Redesigning a minibinder against tick thiamine-triphosphatase

An arginine on an exposed strand of thiamine-triphosphatase from hard ticks (Ixodidae) offered a binder two handles at once: a backbone for strand pairing and a positive side chain for a salt bridge. An 86-residue minibinder modelled against this site was changed in rounds, each built on the best version so far, the working design. All structures and effects on binding here came from computation, with nothing measured at the bench.

Target sequence: MAAAELPTCCREVERKFKVPPDIQRRLLALGARLVSRKTFVDTYYDTEDYTLCLRDHWLRLRGDDNRNTWELKHRKQGDVSCGPATAYREERGDSQIMATLGEVLHTEGVSRVDDLVADGTLRELAVIKTDRKTYRTPGKVVVDIDETDWGFSVGEIEVVLAESDDGSDFAGAVDRATADIAALSAQLGVDQEGPPQEGKVESYLRLRRPELYNRLVERIWYGRKS

Starting binder: GYTFRMENEDGEPVLILEAENGNEFFLNMEDLDDEEREFFRALRTGDDELRELFEEFINSLDDDDVEYFINNGDLFEAFMEFLADR

Backbone model:
């Protein structure tokens, strides 16, 4: 058996929810299984002028004792959905990330994300320690239950889509994933009306960087107005 | 490395692999076929040589390996391959 390699790029469709006190009971009743408990630290990076997050690009270094992994999560600027589920592109590794950052930051001749940190282009934006429980349903839908080190909790229902070069049915795959997520959300009783559920980085920025948070509400999170 | 233990979770037998950093991975025995379940029962009930071999196997894995095998239901097959390669 060959050793598995982490994919360098994938797409995910996800929906956040407020965690009810009995979420574990509800998940088990639907046939989901707890598959892991993990603790990790996400360190988010951005420029001094917040160039990345104001364009809905989220660069983080995720660490758990043995590994640090650069990840970039993003979607096209201006395509903002207030719907219940959101599709993202997630890139891992210097080659993919630097290709995307080169378009945004004009990073001439730089091939490694670490070099942008070392030269001061990228600075810490947020540091978030998370305790995560992951449940797998009988299908392809995964549920994460996150608790942060400042007492914030949030759930996430997601489907990860394989990158396909033929691309012929990507929109259909997103639609099916969205429908699957909506069905599970209803079965779990976690549908909510009004603005989308706040995520971990949104909560962090609202509490620790309120001026930036207000700019993000105006630019990309305008659904936060209830 | 990892240590392992077997527990009943709400009446469901579960294998738990715990990493040195405290991360835990869970395999519910009800998701396994009869041969796989019998193997893990044998680990629980007694064969010292089998337990030592299984401990040697799990201590050879990193977190990526463990997560892959748990998510794909392949842990038993991976152990059988480990035994065949000795």
């Amino acid at each position: 058996m060959a050793a598995a390699e982490l994919p360098t790029c994938c797409r995910e469709v996800e929906r956040k929810f407020k965690v009810p006190p009995d979420i574990q009971r509800r998940l088990l009743a639907l046939g989901a299984r707890l598959v892991s408990r993990k603790t990790f630290v996400d360190t988010y990076y951005d420029t001094e002028d917040y160039t990345l997050c104001l364009r809905d690009h989220w660069l983080r270094l995720r660490g758990d004792d043995n590994r640090n992994t650069w990840e970039l999560k993003h979607r096209k600027q201006g395509d903002v959905s207030c719907g219940p589920a959101t599709a993202y592109r997630e890139e891992r590794g210097d080659s993919q990330i630097m290709a995307t950052l080169g378009e945004v930051l004009h990073t001439e001749g730089v091939s490694r994300v670490d070099d942008l940190v070392a030269d001061g282009t990228l600075r810490e934006l947020a540091v978030i320690k998370t305790d995560r429980k992951t449940y797998r349903t009988p299908g392809k839908v995964v549920v994460d239950i996150d608790e942060t080190d400042w007492g914030f909790s949030v759930g996430e229902i997601e489907v990860v889509l394989a990158e396909s070069d033929d691309g012929s049915d990507f929109a259909g795959a997103v639609d099916r994933a969205t429908a699957d997520i909506a069905a599970l959300s209803a079965q779990l009783g976690v549908d909510q009306e009004g603005p989308p559920q706040e995520g971990k980085v949104e909560s962090y920025l609202r509490l620790r960087r309120p001026e930036l948070y207000n700019r993000l509400v105006e630019r990309i999170w305008y659904g936060r107005k209830s | 490395g990892y240590t392992f233990r077997m527990e009943n979770e709400d009446g469901e037998p579960v294998l738990i692999l715990e990493a040195e950093n405290g991360n835990e991975f869970f395999l519910n025995m009800e998701d396994l076929d009869d041969e796989e379940r019998e193997f893990f029962r044998a680990l629980r009930t007694g064969d010292d040589e089998l337990r030592e071999l299984f401990e040697e196997f799990i201590n050879s894995l990193d977190d990526d390996d463990v997560e892959y095998f748990i998510n794909n239901g392949d842990l038993f097959e991976a152990f059988m391959e480990f035994l065949a390669d000795r």

Initially, the binder's third strand ran along target residues R33 to T39, with binder E24 and F26 pairing to the backbones of target R37 and V35. Acidic binder side chains met the target's R33, R37, K38 and R67.

Round 1 changed the binder by F25→I, F26→W, N28→D and F69→V. F25 had rested against target S36 and K38, F26 against target L34 through R37, and N28 against target R33, while F69 grazed target M1. The set was predicted to be strongly deleterious. No reliable complex emerged, possibly because the pairing strand had been altered so heavily.

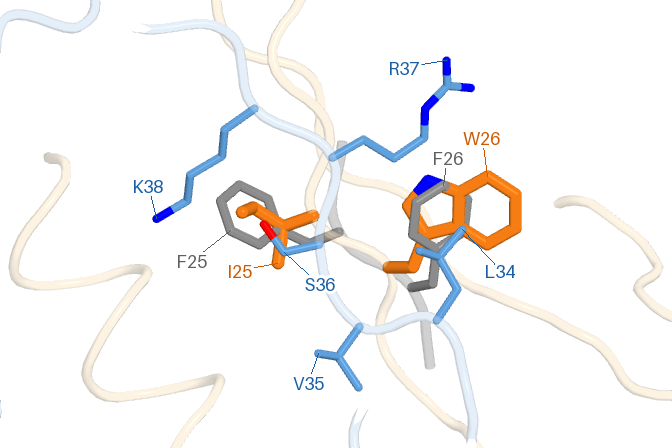
Binder changes F26→W and F25→I, with old side chains gray, new ones orange and target residues L34 to K38 blue. Each close-up shows one of several predicted models, with close polar atoms joined by dashes; the description keeps to bonds found in a majority of the models.

Round 2 tried F57→S in helix 2 and V66→I in helix 3, where neither residue had touched the target consistently. The pair was expected to enhance affinity and became the working design. S57 and binder L61 now lay against target M1, binder D65 met target A3, and binder D62 formed a salt bridge with target R67. I66 made no lasting contact. Removing the bulky phenylalanine may have made room for the target's N-terminus, though neither change was tested alone.

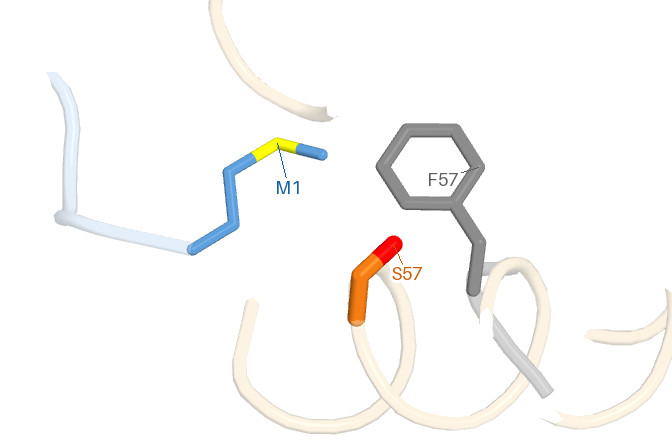
Binder F57→S beside target M1.

Round 3 combined E12→L, E24→D, S60→N and L61→M. E12 and E24 had formed salt bridges with target R33 and R37, while S60 hydrogen-bonded to the backbone of target M1 and L61 leaned on that residue. The combination was predicted to be deleterious. D24 kept its interactions, but L12 and M61 lost contact and N60 only brushed the methionine. Losing a charge pair and loosening the target's N-terminus probably both mattered.

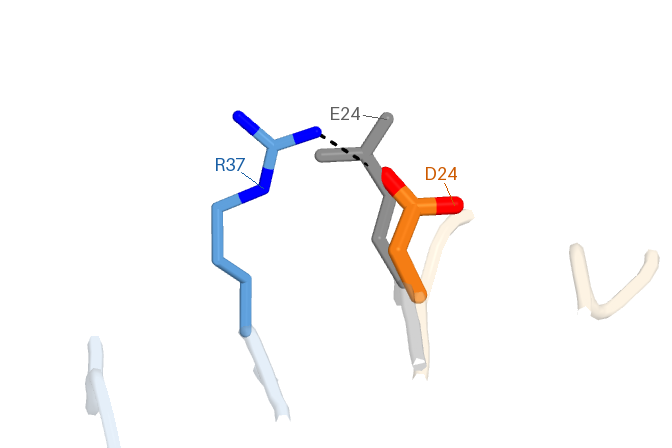
Binder E24→D with target R37.

In round 4 came E24→V, E67→A and F79→E. E24 had paired with target R37, E67 had bonded to target S36 and K38, and F79 had skimmed target M1. Affinity was expected to fall sharply, and the binder could not be placed with confidence. Stripping acids from opposite a basic strand was one plausible cause, and putting a charge in place of a hydrophobic helix residue was another.

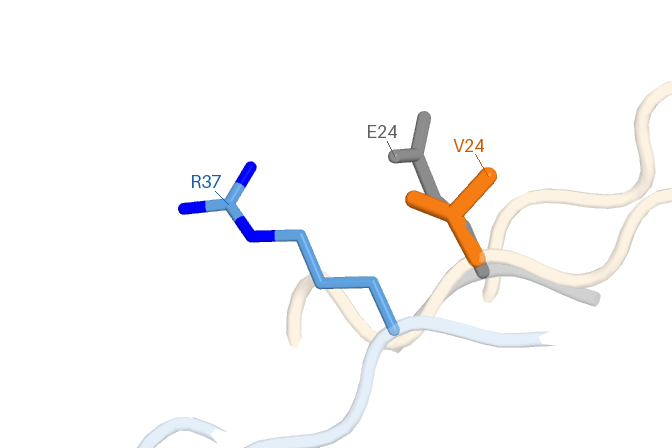
Binder E24→V with target R37.

Round 5 introduced F26→L, L61→V and F79→M. F26 had covered target L34 through R37, while L61 and, faintly, F79 touched target M1. These changes were expected to reduce affinity. L26 preserved the backbone pairing but no longer reached target R37, and binder S57, V61 and M79 all lacked contact with target M1, which may have been the greater cost.

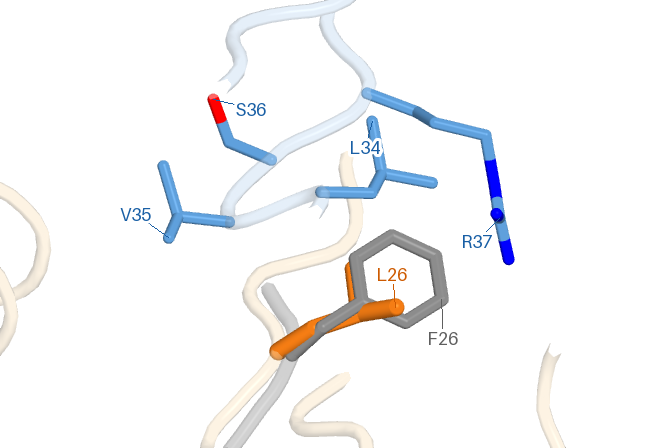
Binder F26→L along target L34 to R37.

Round 6 tested L61→K, D63→A, Y68→W and F79→A. L61 and F79 had bordered target M1, D63 had hydrogen-bonded to target N66 near the like-charged target D64, and Y68 had covered target A4 and L6. The prediction was strongly deleterious. Of the new residues, only W68 touched the target, at A4. Any relief of charge repulsion was apparently outweighed by poorer packing around the target's N-terminal segment.

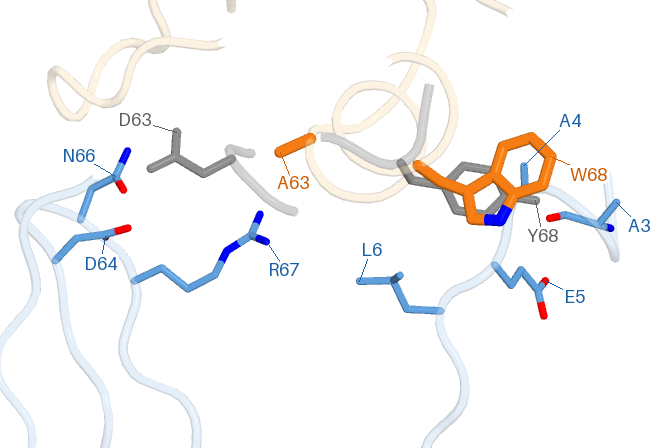
Binder Y68→W and D63→A among target A4, L6, D64, N66 and R67.

Round 7 brought D10→N, F26→L, D64→E and F69→Y. D10 had lacked a stable partner, F26 had lain along the target strand, binder D64 had touched target L6 and R67, and F69 had met target M1 and A4. Predicted to be beneficial, all four entered the working design. N10 hydrogen-bonded to target Q24 and touched target L28, Y69 bonded to the backbone of target A2, and binder E9 gained a salt bridge to target R37. L26 retained the strand contacts, while E64 kept target L6 but lost its bridge. The new polar contacts plausibly supplied the gain. Leucine 26, also present in round 5, seemed at least tolerable.

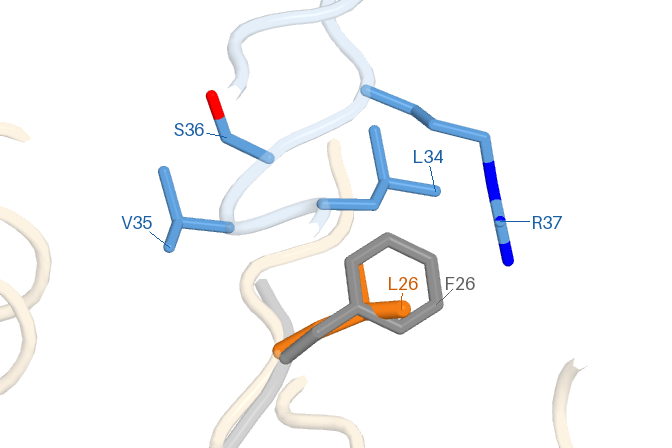
Binder F26→L facing target L34, V35, S36 and R37.

Round 8 made E9→Q, L61→Y and N72→M. E9 had bridged to target R37, L61 had pressed on target M1, and N72 had just reached target R136. A large reduction in affinity was expected. Q9 merely grazed its arginine, Y61 and M72 made no lasting contact, and binder N10 left target Q24 and L28. An amide cannot replace a charge pair, and tyrosine may have fitted poorly beside the target methionine.

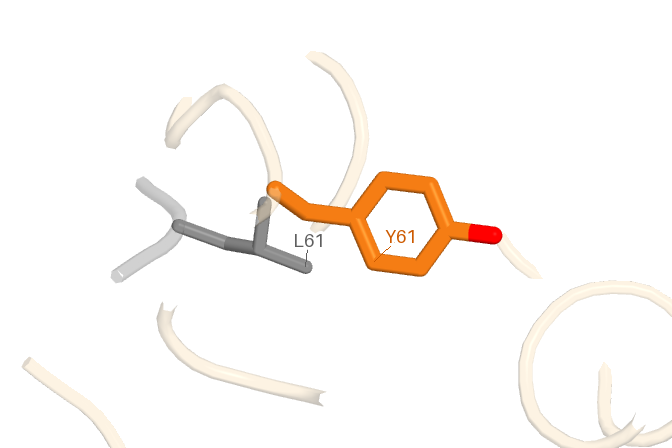
Binder L61→Y, with the old binder laid onto the new pose and no target residue near enough to draw.

Round 9 paired F25→T with E64→Q. F25 had sat against target S36 and K38, and E64 against target L6. This was predicted to be highly deleterious, and no trustworthy pose was found. Together with round 1, it suggested that small beta-branched residues could not replace an aromatic ring against the lysine's long side chain, although position 25 never changed alone.

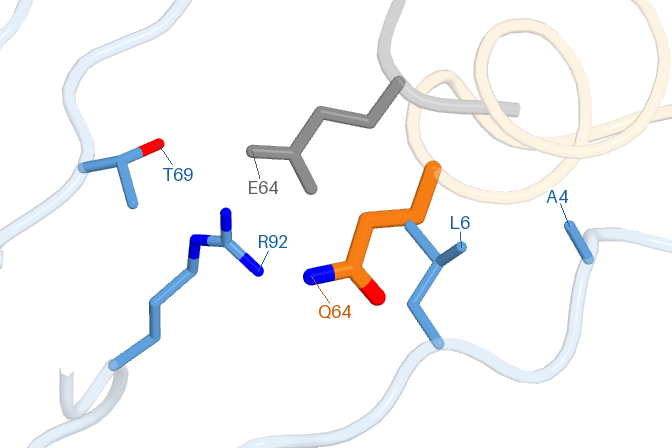
Binder E64→Q near target A4, L6, T69 and R92, with the variant laid onto the earlier design's pose.

Round 10 altered neighbours, I70→N and N71→Y. I70 had brushed target R136, and the backbone of N71 had hydrogen-bonded to it. The pair was expected to reduce affinity. N70 bonded to target V35 and R136 and Y71 reached target V142, but binder S57 and S60 lost target M1. The new contacts apparently did not repay that loss.

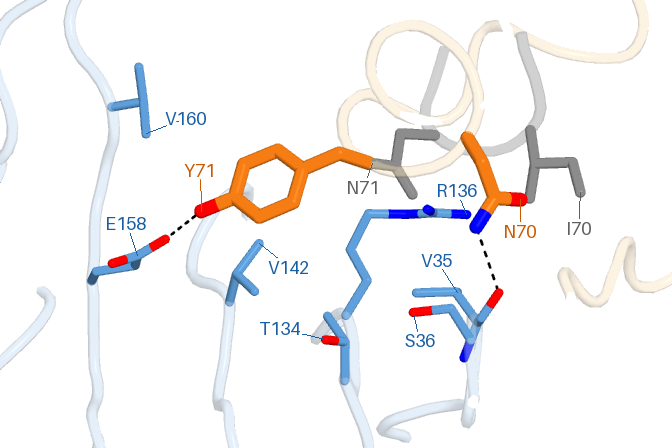
Binder N71→Y and I70→N near target V35, R136 and V142.

Round 11 applied E9→I, T45→N, E67→D and D85→E. E9 and E67 had bridged to target R37 and K38, while the others had no regular target partner. The outcome was predicted to be deleterious. D67 kept its bridge, but I9 lost contact and binder N10 again left target Q24 and L28. As in round 8, the glutamate at 9 may have been steadying the adjacent loop.

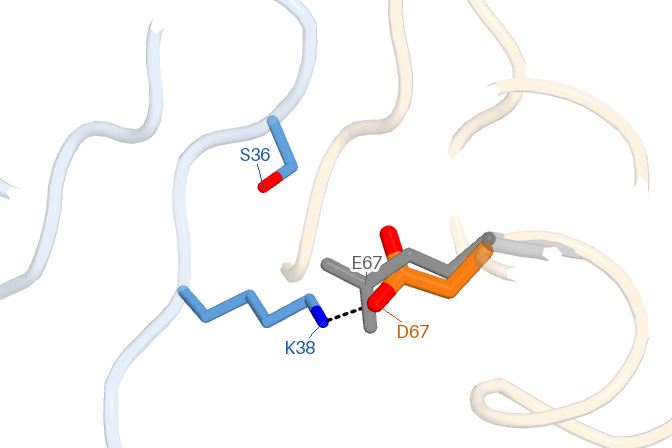
Binder E67→D with target S36 and K38.

Round 12 involved E24→N, L26→M, D62→L and D65→E. E24 and L26 had paired with the target strand, D62 had grazed target R67, and binder D65 had held target A3 and A4. Predicted affinity dropped. The pose shifted, and although backbone pairing survived, N24 made no salt bridge and E65 only skimmed target L6. Strand pairing alone seemed insufficient to hold the binder's position.

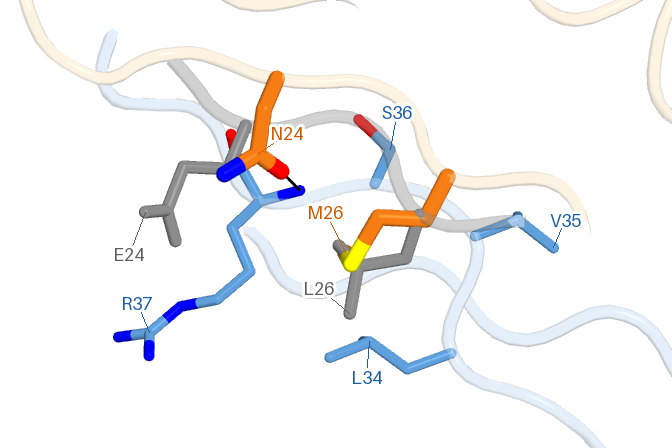
Binder L26→M and E24→N along target L34 to R37.

Round 13 used E24→S, E30→W, D31→E and E67→S. E24, D31 and E67 had bridged to target R37, R33 and K38 respectively, with E30 lightly touching target R33. The set was expected to reduce affinity greatly. S24 kept only backbone pairing, S67 made just a hydrogen bond to the lysine, E31 switched its bridge to target R136, and W30 found no partner. Weaker charge complementarity was the likely reason.

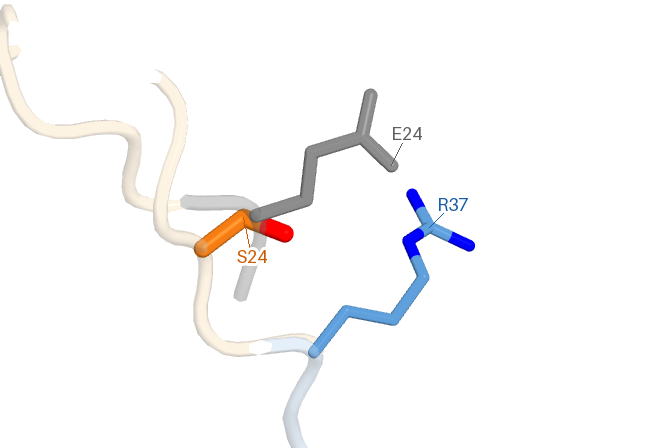
Binder E24→S with target R37.

Round 14 consisted of Y2→R, N21→S and N28→Y. Y2 had made no consistent contact, N21 had engaged target D64 and D65, and N28 had rested on target R33. The trio was predicted to be beneficial and was carried into the working design. Y28 lay across target R33 and L34 and hydrogen-bonded to the latter's backbone. S21 kept only target D65, and R2 stayed unengaged. An aromatic ring suits arginine's flat surface, making Y28 a plausible contributor, though its effect was not isolated.

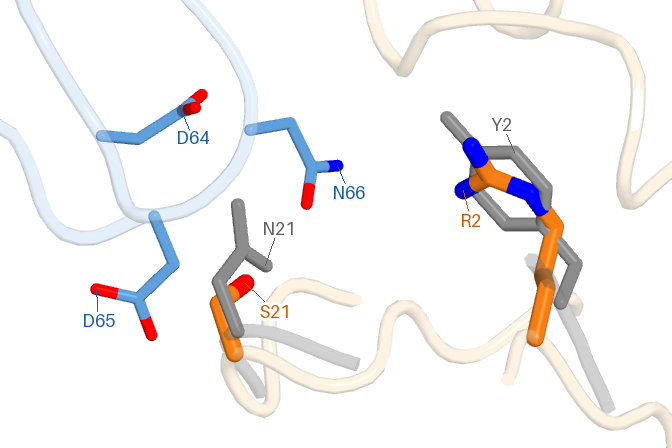
Binder N21→S and Y2→R, with target D64, D65 and N66.

Round 15 tried E12→L, Y28→W, E67→L and F79→W. The glutamates had bridged to target R33 and K38, Y28 had covered target R33 and L34, and F79 had nestled against target M1. A strongly deleterious effect was predicted. In a shifted pose, both bridges vanished, L67 met target V35, and W79 lost the methionine. W28 kept its hydrogen bond and arginine contact, so the damage probably lay mostly elsewhere.

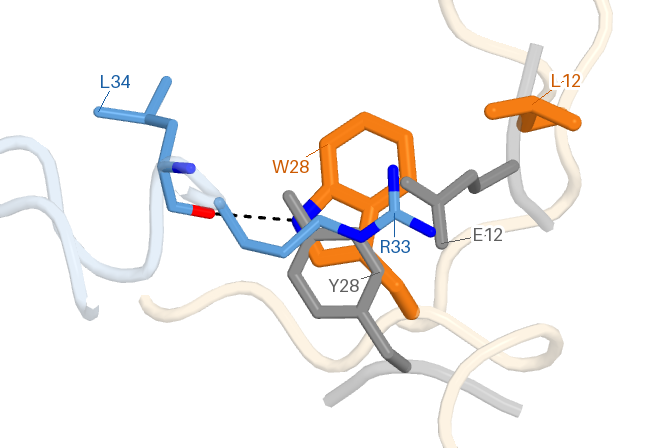
Binder Y28→W and E12→L beside target R33 and L34.

Round 16 joined E67→D with A78→M. E67 had paired with target K38, and A78 had touched target M1. These were expected to reduce affinity. The binder shifted, neither new residue held a contact, and binder L61 lost target M1. Since aspartate 67 had kept its bridge in round 11, crowding by the larger residue at 78 may have contributed.

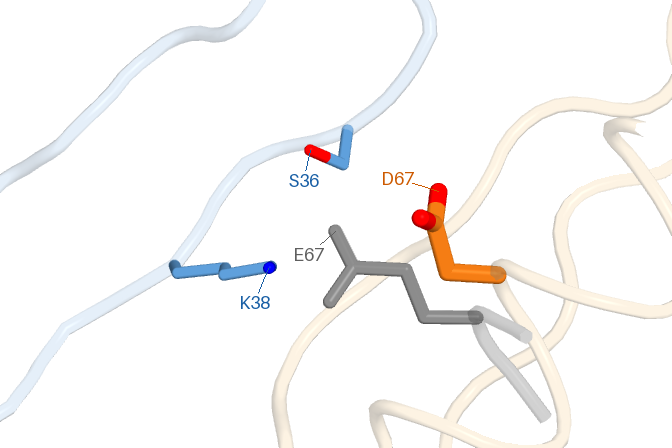
Binder E67→D near target S36 and K38.

Round 17 made S21→A, N23→K, E64→D and A78→L. S21 had touched target D65, N23 had met target K38 and the backbone of target T39, E64 had by now bridged to target R67, and A78 had adjoined target M1. The set was predicted to be severely deleterious. K23 traded its strand contacts for a bridge to target D64 and A21 loosened, while binder D64 and L78 kept their partners. Losing the hydrogen bond at the strand's end may have hurt, but the contacts did not fully explain so large a drop.

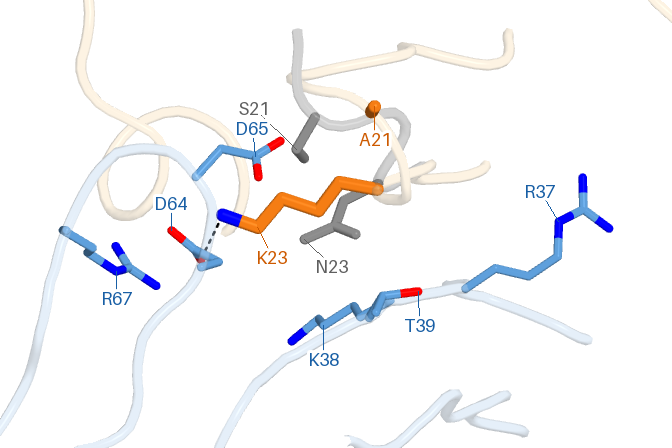
Binder N23→K and S21→A among target K38, T39, D64 and D65.

The best design came from round 14 and was expected to have much higher affinity than the start. It carried Y2→R, D10→N, N21→S, F26→L, N28→Y, F57→S, D64→E, V66→I and F69→Y.

Final binder: GRTFRMENENGEPVLILEAESGNEFLLYMEDLDDEEREFFRALRTGDDELRELFEESINSLDDEDIEYYINNGDLFEAFMEFLADR

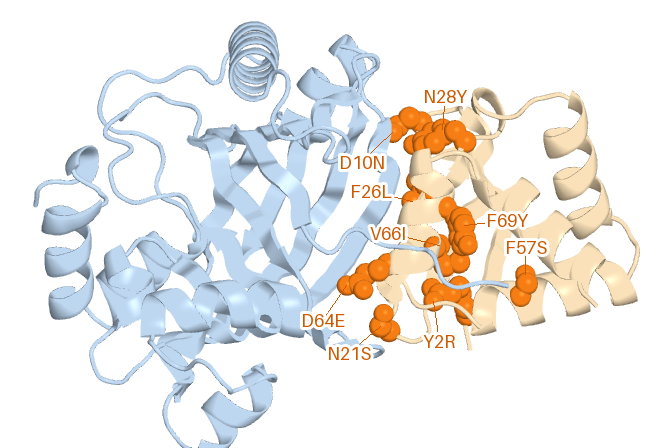
The whole final complex, with the target pale blue, the binder pale orange and side chains that differ from the start as orange spheres.

Because changes always came in groups, preferences at single positions remained inferences. The predictions favored a binder strand paired with target R33 to T39, carrying asparagine at 23, phenylalanine at 25, a hydrophobic leucine or phenylalanine at 26 and tyrosine at 28. Around it they favored acids on the binder: E9 and E24 for target R37, E12 and D31 for target R33, and E67 for target K38.

They also favored a snug pocket for target M1, built from small binder residues at 57 and 78 and hydrophobic L61, Y69, L75, F79 and F82, with binder D65 and Y68 holding the target residues just beyond it. The things to avoid were neutralizing or shortening the acids facing the basic strand, removing the ring at 25, and reshaping the methionine pocket at 61, 78 or 79.